# Reading the interface of a minibinder for an NLP/P60 protein

The starting design was a 76-residue minibinder that rested two helices and their connecting loop against an NLP/P60 protein from Alphaproteobacteria.

Target sequence, possibly a single domain: MHWSGGYLGLPFVALGRDRVGLDCYGLVRLVLAEERGVALPSLTEAYASMEERAEIAAALSGISAQSPWTPVARGSEQPFDIAMFSVFGRPLHLGIVVQPGLMLHVSDGHDSRIEDYRGAVWSRRLIAIYRHEALCPSS

Starting binder: MTDEELFEEAYQGAMDMYHLNMLPEDLVIFPKLDLTPEEYKKFLIFAREALKKFQEEYGVNFDKSIEYIEDLIKEL

Predicted starting complex, target first:
Amino acid sequence: MHWSGGYLGLPFVALGRDRVGLDCYGLVRLVLAEERGVALPSLTEAYASMEERAEIAAALSGISAQSPWTPVARGSEQPFDIAMFSVFGRPLHLGIVVQPGLMLHVSDGHDSRIEDYRGAVWSRRLIAIYRHEALCPSS
Amino acid sequence: MTDEELFEEAYQGAMDMYHLNMLPEDLVIFPKLDLTPEEYKKFLIFAREALKKFQEEYGVNFDKSIEYIEDLIKEL
Repeated sequence: MHWSGGYLGLPFVALGRDRVGLDCYGLVRLVLAEERGVALPSLTEAYASMEERAEIAAALSGISAQSPWTPVARGSEQPFDIAMFSVFGRPLHLGIVVQPGLMLHVSDGHDSRIEDYRGAVWSRRLIAIYRHEALCPSS
Repeated sequence: MTDEELFEEAYQGAMDMYHLNMLPEDLVIFPKLDLTPEEYKKFLIFAREALKKFQEEYGVNFDKSIEYIEDLIKEL
């Protein structure tokens, strides 16, 4: 059974970090922790009083082409890589790669699901793909 | 930012609102934080025009979103 099946249909909650509710960062954090033993910071206390979109942008601001993240060329992504998307001119959305072309993600107004990120809606918004350095076999 | 860049950002924001079912409240969050007051006022004016243009070109209803932006402009 594919690992992604256990993460489908989970509800969106801003600053959500567990199966009761998740935002896009929270879902990625949960999957990496449970499936690969990679720990990302929670970031909930620092941002609890901020507007929801600003909270998401703040959480994603720590993800860049610097440690602990390694950029991945398009076409070279693997399961557990993360795909980052621009919305309203900012890195504002995140999905976790199930296989090249498909991501597991959750967004406001929708339960978590697998979606094609090469389609018209998401492909133009794709900023970068990253791999956590803990997932790089030859360090 | 140039006026052309501000308008293009506003138009992309209209597209994001339509594609992702988002609100004009979302459109203005980062411009309000990141732009100078003069640029933000221009952005709001351009956002109003961009929403009208997108509405005409794609047949979507942005009347309430345009009203929201107009209210913001009145507060400047």

None of these binders was made or assayed, so all structures and binding effects are predictions.

On binder helix 1, Asp16, His19 and Leu20 faced a target patch made of Val87, Phe88, Val121, Trp122 and Arg125. On helix 2, Phe30 lay against target Arg53, Ala54, Ala57, Arg90 and Leu92, while Asp26 and Asp34 formed salt bridges to target Arg53 and Arg90, respectively. Each trial mutated the template, meaning the best design so far, and was compared with it.

## The two helices and their edges

Trial 1 changed Asp16 to Met and Asp26 to Gly, and predicted affinity was far lower. The aspartates had paired with target Arg125 and Arg53, and neither replacement carried a charge. The variant could not be placed reliably on the target, so the missing salt bridges were a likely cause rather than an observed one.

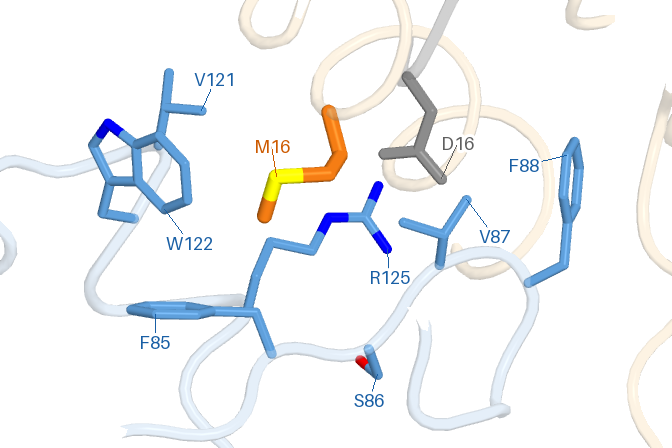
Asp16 to Met, with the old side chain gray, the new one orange, and target residues including Val87, Phe88 and Arg125 blue. Each close-up shows one of several predicted models, with close polar atoms joined by dashes; the description keeps to bonds found in a majority of the models.

With Gln12 to Asp and Ile29 to Phe, the binder in trial 2 was predicted to bind far better. Ile29 had touched only target Arg53, whereas the broader ring also reached Glu51 and Ala54. Asp12 brushed target Arg124, where glutamine had made no lasting contact, and binder Met22 lost its contact with Arg53. Wider packing, favorable charge or both may have helped. Both mutations entered the template.

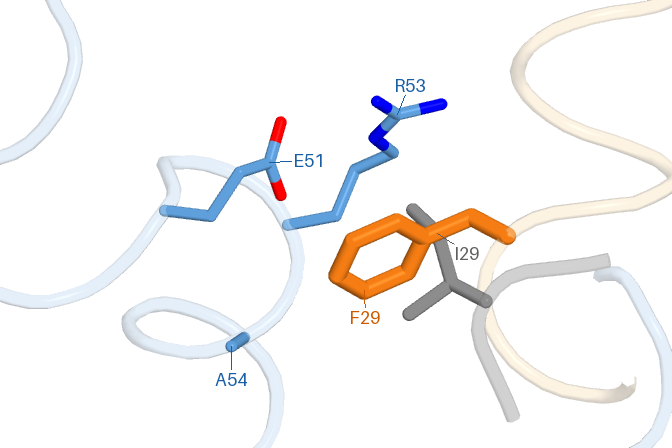
Ile29 to Phe beside target Glu51, Arg53 and Ala54.

Trial 3, Gly13 to Ile with Phe29 to Val, was far inferior by the score, and no dependable binding arrangement emerged. Valine was probably too short to cover the ring's patch, while isoleucine may have crowded target Phe88, which Gly13 had only skimmed.

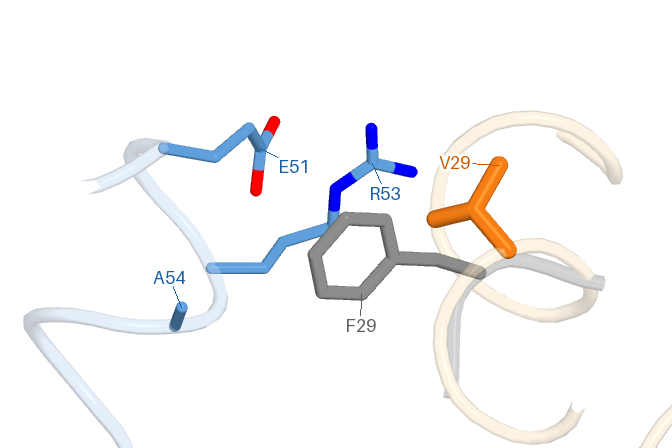
Phe29 to Val, overlaid on the template's pose near target Glu51, Arg53 and Ala54.

Met15 to Arg and Glu25 to Lys, in trial 4, were predicted to weaken binding greatly. The old residues had made backbone hydrogen bonds to target Arg125 and Arg53, respectively. Arg15 instead lay against the like-charged target Arg124, and Lys25 kept no stable contact. Added positive charge plausibly suited this arginine-rich surface poorly.

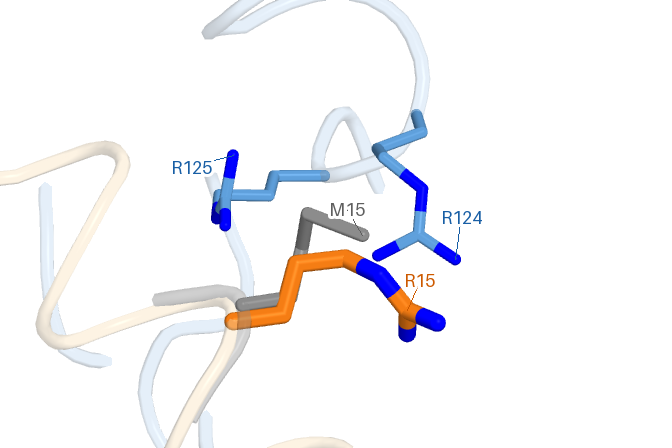
Met15 to Arg next to target Arg124 and Arg125.

Trial 5 took His19 to Glu and Leu20 to Tyr, giving much lower predicted affinity. His19 had touched target Val121 and hydrogen-bonded to Arg125, while Leu20 had nestled against target Val87, Trp122 and Arg125. The variant's placement was uncertain, but glutamate may have lost the ring's packing, and tyrosine may have been too bulky.

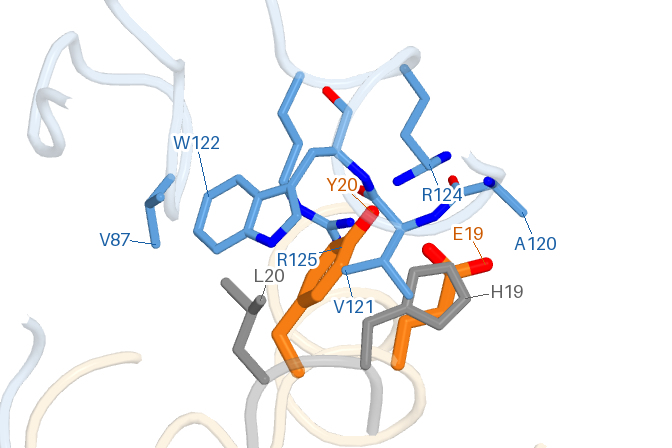
Leu20 to Tyr and His19 to Glu, overlaid on the template's pose by target Val87, Val121, Trp122 and Arg125.

## Around target Phe88 and Arg53

In trial 6, Glu9 to Ile and Pro31 to Lys were predicted to strengthen binding. Pro31 had made no sustained contact, but Lys31 lay against target Phe88 and hydrogen-bonded to its backbone. Removing a proline may also have steadied helix 2. Position 9 stayed out of contact, though an indirect contribution could not be excluded, and binder Phe29 lost its contact with target Glu51. This variant became the template.

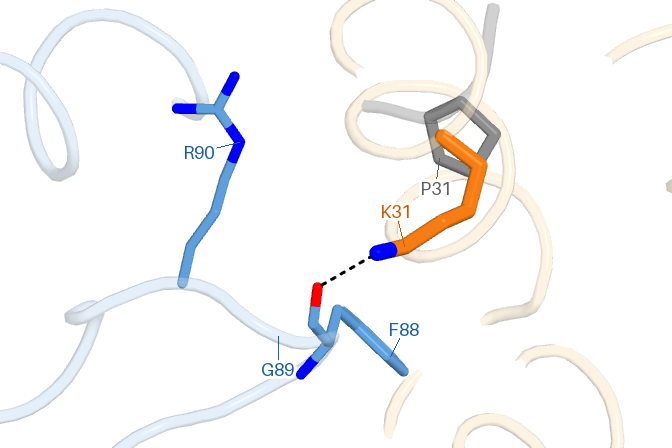
Pro31 to Lys alongside target Phe88, Gly89 and Arg90.

Trial 7 paired Glu25 to Asn with Leu27 to Ile and was predicted to bind far worse. Position 25 still grazed target Arg53, and position 27 still met Phe88. Elsewhere, binder Asp16 lost its packing against target Val87 but gained a salt bridge to Arg124, and Phe29 regained target Glu51. These contacts did not explain so large a drop.

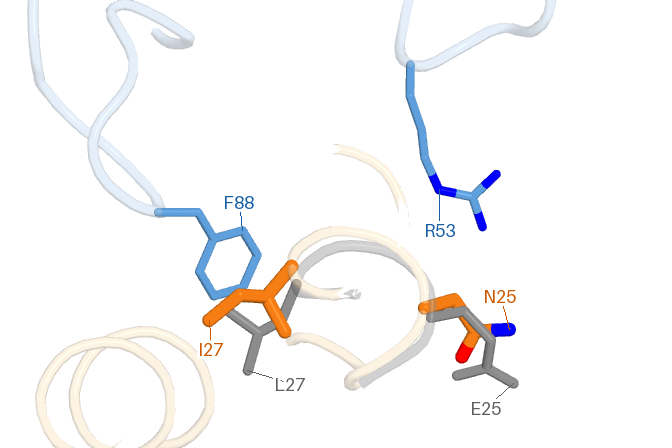
Leu27 to Ile and Glu25 to Asn with target Arg53 and Phe88.

Asp26 to Gln and Phe30 to Lys made trial 8 far inferior by the score. No trustworthy placement was found. Glutamine lacked the charge that had paired with target Arg53, and lysine put a positive group where the ring had lain against target Arg53, Ala57, Arg90 and Leu92. Either could have undermined helix 2's hold.

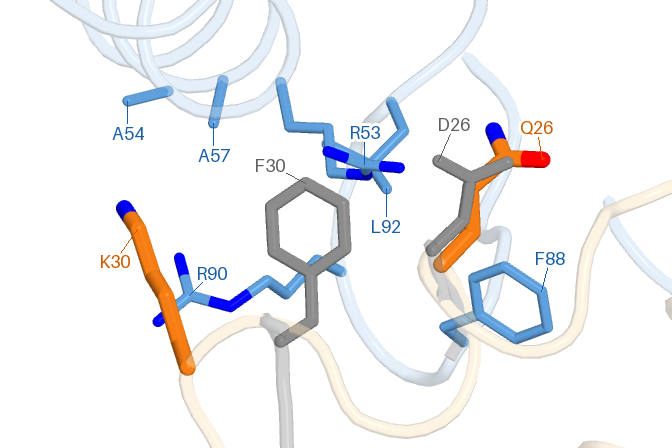
Phe30 to Lys and Asp26 to Gln, overlaid on the template's pose near target Arg53, Phe88, Arg90 and Leu92.

Trial 9 changed Met17 to Ser and Met22 to Tyr, and predicted affinity was lower. The short serine hardly reached target Phe88, which Met17 had pressed against. Tyr22 kept the loop's contacts with target Val87 and Phe88, and binder Asn21 gained a hydrogen bond to the backbone of target Asp108. Thinner nonpolar cover over Phe88 was one possible cause.

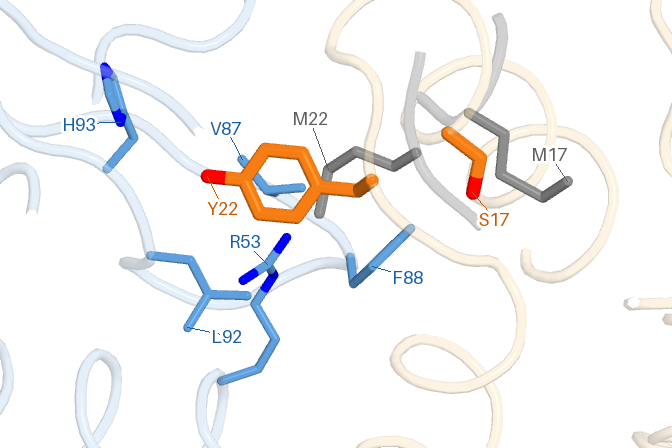
Met22 to Tyr and Met17 to Ser around target Val87 and Phe88.

## The polar contacts with target Arg125 and Arg53

Trial 10, Asp16 to Glu with His19 to Asn, was predicted to bind much worse, and its position on the target was unresolved. Asp16 had both bridged to target Arg125 and hydrogen-bonded to the Phe88 backbone, a geometry that a longer acid might miss. Asparagine could still form hydrogen bonds, but had no ring to lay against target Val121.

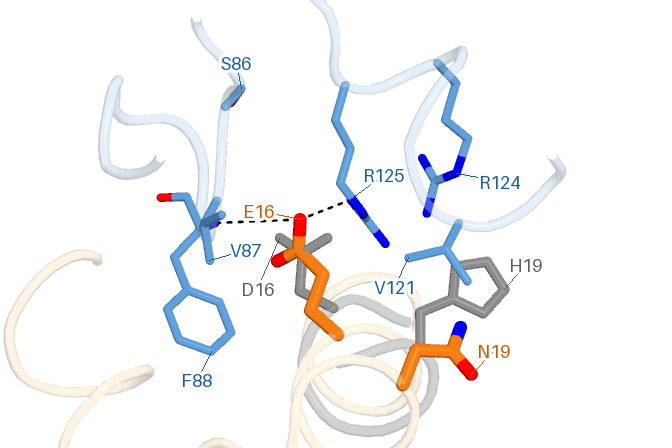
Asp16 to Glu and His19 to Asn near target Phe88, Val121 and Arg125.

For Asp16 to His and Glu25 to Tyr in trial 11, predicted affinity was far lower. The complex could not be modelled with confidence. Glu25 had been only marginally in touch with target Arg53, so losing Asp16's salt bridge seemed the likelier cause, although the trial did not separate them.

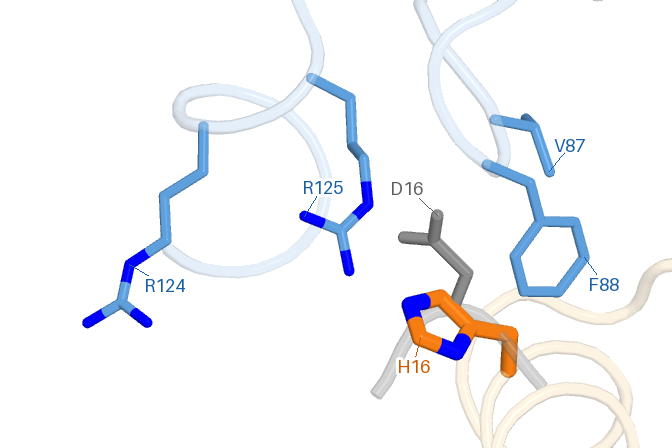
Asp16 to His among target Val87, Phe88, Arg124 and Arg125.

Trial 12 combined Phe7 to Tyr with Asp26 to Ser and was inferior by the score. Position 7 had no regular contact in either form. Ser26 stayed against target Phe88 and hydrogen-bonded to Glu55, but gave up the packing and salt bridge with Arg53. The new bond apparently did not repay that loss.

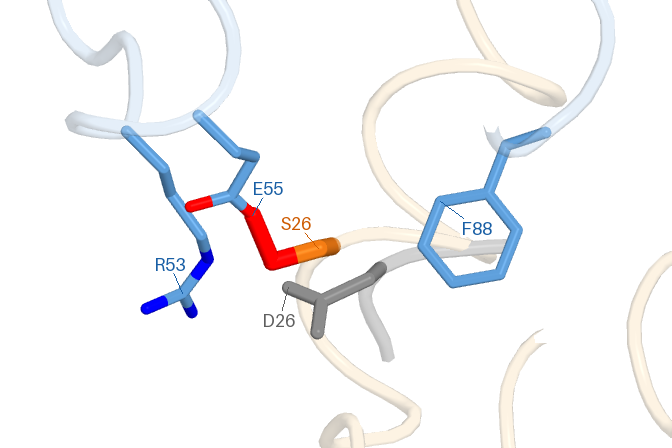
Asp26 to Ser with target Arg53, Glu55 and Phe88.

In trial 13, Gly13 to Glu and His19 to Phe were predicted to weaken binding sharply, leaving no clear docking position. Phenylalanine preserved a ring but could not supply histidine's hydrogen bond to target Arg125. Glutamate added bulk and charge near target Phe88, where there may have been little room.

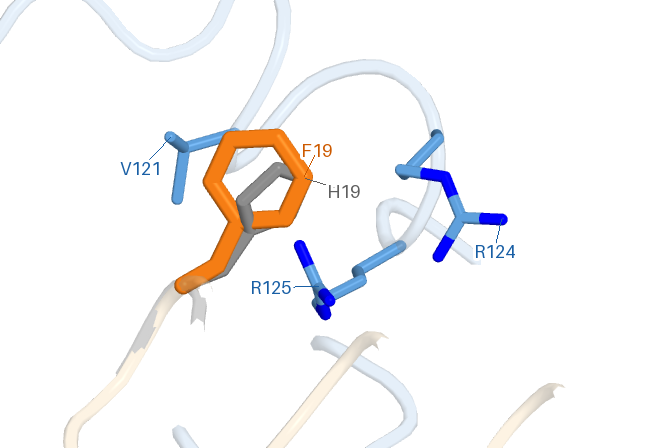
His19 to Phe, overlaid on the template's pose beside target Val121, Arg124 and Arg125.

## The binder's loop and the end of helix 1

Trial 14 introduced Met22 to Ile and Glu25 to Lys, and the variant was predicted to bind worse. Methionine had spanned target Val87 and Phe88, but the shorter, branched isoleucine reached only Phe88. Lys25 brought a positive charge close to target Arg53. Both lost packing and repulsion may have contributed.

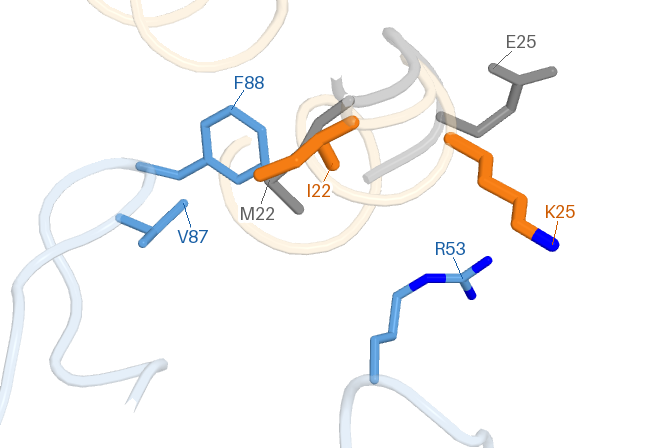
Met22 to Ile and Glu25 to Lys by target Arg53, Val87 and Phe88.

Leu20 to Met and Leu23 to Ile gave trial 15 a much lower predicted affinity. Met20 retained leucine's partners and added target Val121, position 23 still only brushed target Phe88, and binder Asp16 gained a salt bridge to target Arg124. The contacts offered no explanation, a reminder that touching more residues need not mean fitting better.

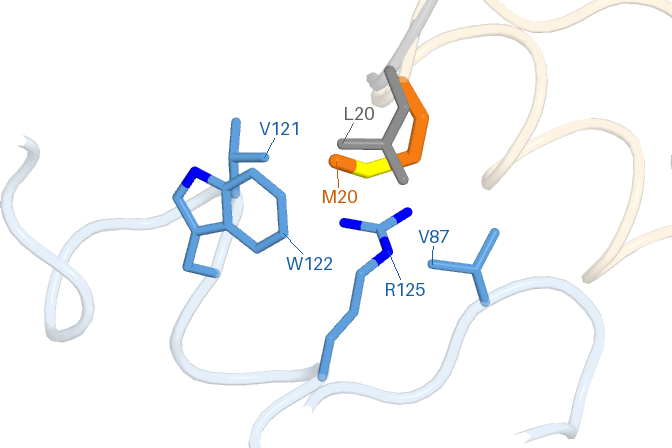
Leu20 to Met against target Val87, Val121, Trp122 and Arg125.

## The contact faces of both helices

Trial 16 changed Asp26 to Asn and Lys31 to Leu and was far inferior by the score. Both new residues still touched target Phe88, but the salt bridge to Arg53 and lysine's hydrogen bond to the Phe88 backbone were gone. Binder Phe30 gained a backbone hydrogen bond to target Arg90, seemingly too little to compensate.

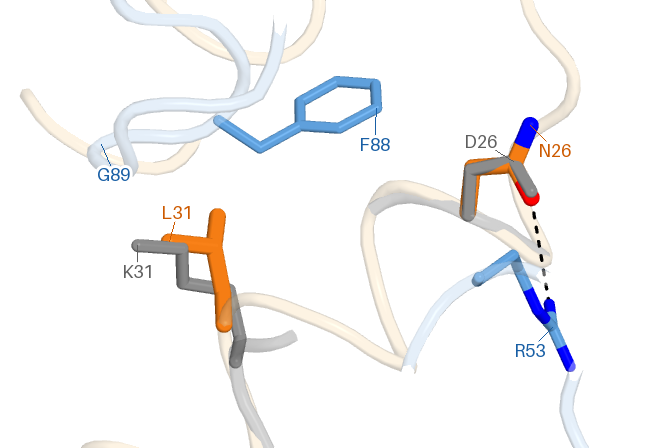
Asp26 to Asn and Lys31 to Leu near target Arg53, Phe88 and Gly89.

With Leu20 to Ala and Phe30 to Pro, trial 17 was predicted to bind far worse and yielded no convincing complex. Alanine probably could not fill leucine's place against target Val87 and Trp122. Proline removed the ring beside target Ala57 and Leu92 and may have distorted helix 2.

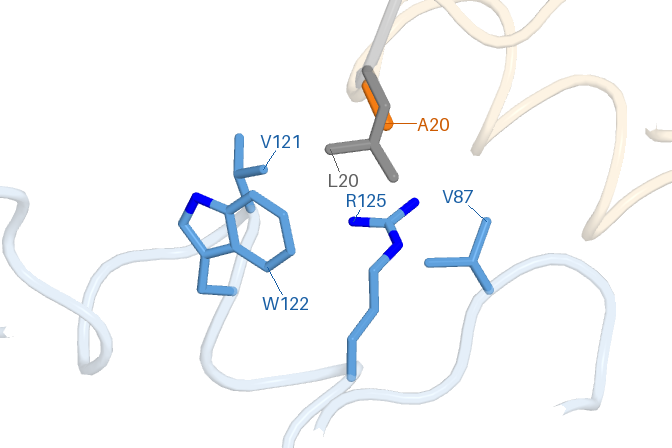
Leu20 to Ala, overlaid on the template's pose at target Val87, Val121, Trp122 and Arg125.

Trial 18 took Met15 to Val and Asp34 to Arg, which were predicted to weaken binding greatly. The binder's placement became unreliable. Met15 had only grazed target Arg124 and Arg125, though valine is a poorer helix former. Asp34 had paired with target Arg90, so reversing its charge plausibly turned attraction into repulsion.

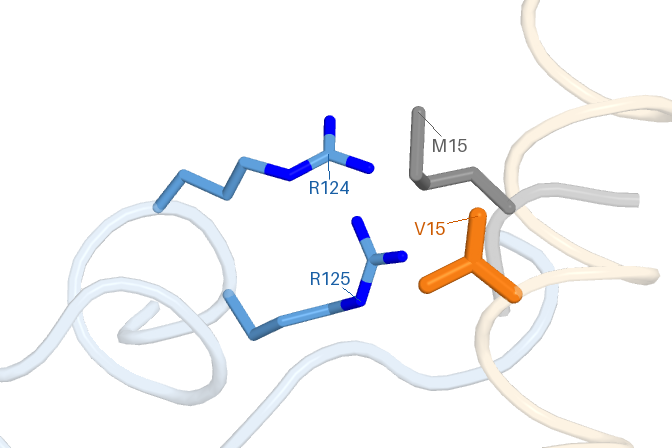
Met15 to Val beside target Arg124 and Arg125.

After Leu20 to Glu and Asp26 to Trp in trial 19, predicted affinity was far lower, with no well-defined binding mode. Glutamate put a charge at the largely nonpolar site by target Val87 and Trp122, while tryptophan replaced Arg53's acidic partner with a bulky ring. Either mismatch might have been enough.

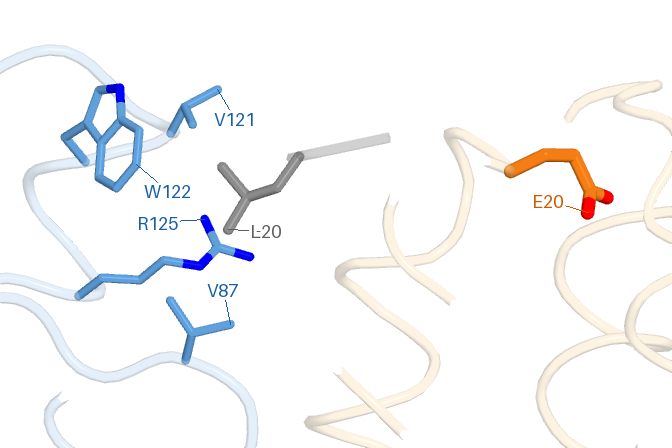
Leu20 to Glu, overlaid on the template's pose near target Val87, Val121, Trp122 and Arg125.

## What the target surface wants

The best design overall came from trial 6 and was predicted to bind far better than the start. It carried Glu9 to Ile, Gln12 to Asp, Ile29 to Phe and Pro31 to Lys, and its interface was modelled with confidence.

Final binder: MTDEELFEIAYDGAMDMYHLNMLPEDLVFFKKLDLTPEEYKKFLIFAREALKKFQEEYGVNFDKSIEYIEDLIKEL

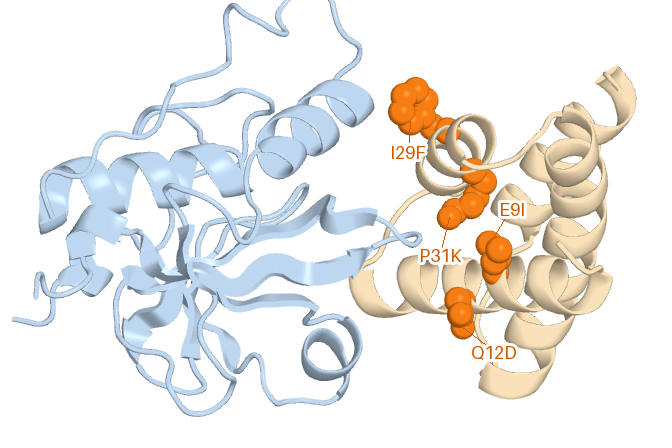
The final complex, with the target pale blue, the binder pale orange, and side chains that differ from the start as orange spheres.

The predictions favored acids facing the target's arginines: binder Asp16 for Arg125, Asp26 for Arg53 and Asp34 for Arg90. They also favored a ring able to hydrogen-bond at binder position 19, as histidine did with target Arg125.

For packing, they favored binder Met17, Met22 and Leu27 around target Phe88, with Lys31 reaching its backbone. Leucine suited position 20 against target Val87 and Trp122, and phenylalanine suited positions 29 and 30 along the target helix bearing Arg53.

The changes to avoid, by these predictions, were removing those aspartates, placing positive charge beside the target's arginines, shrinking the nonpolar side chains and putting bulk at binder Gly13. Even conservative swaps often fared poorly. Because every trial changed two residues, these preferences rested on paired outcomes and modelled contacts rather than isolated effects.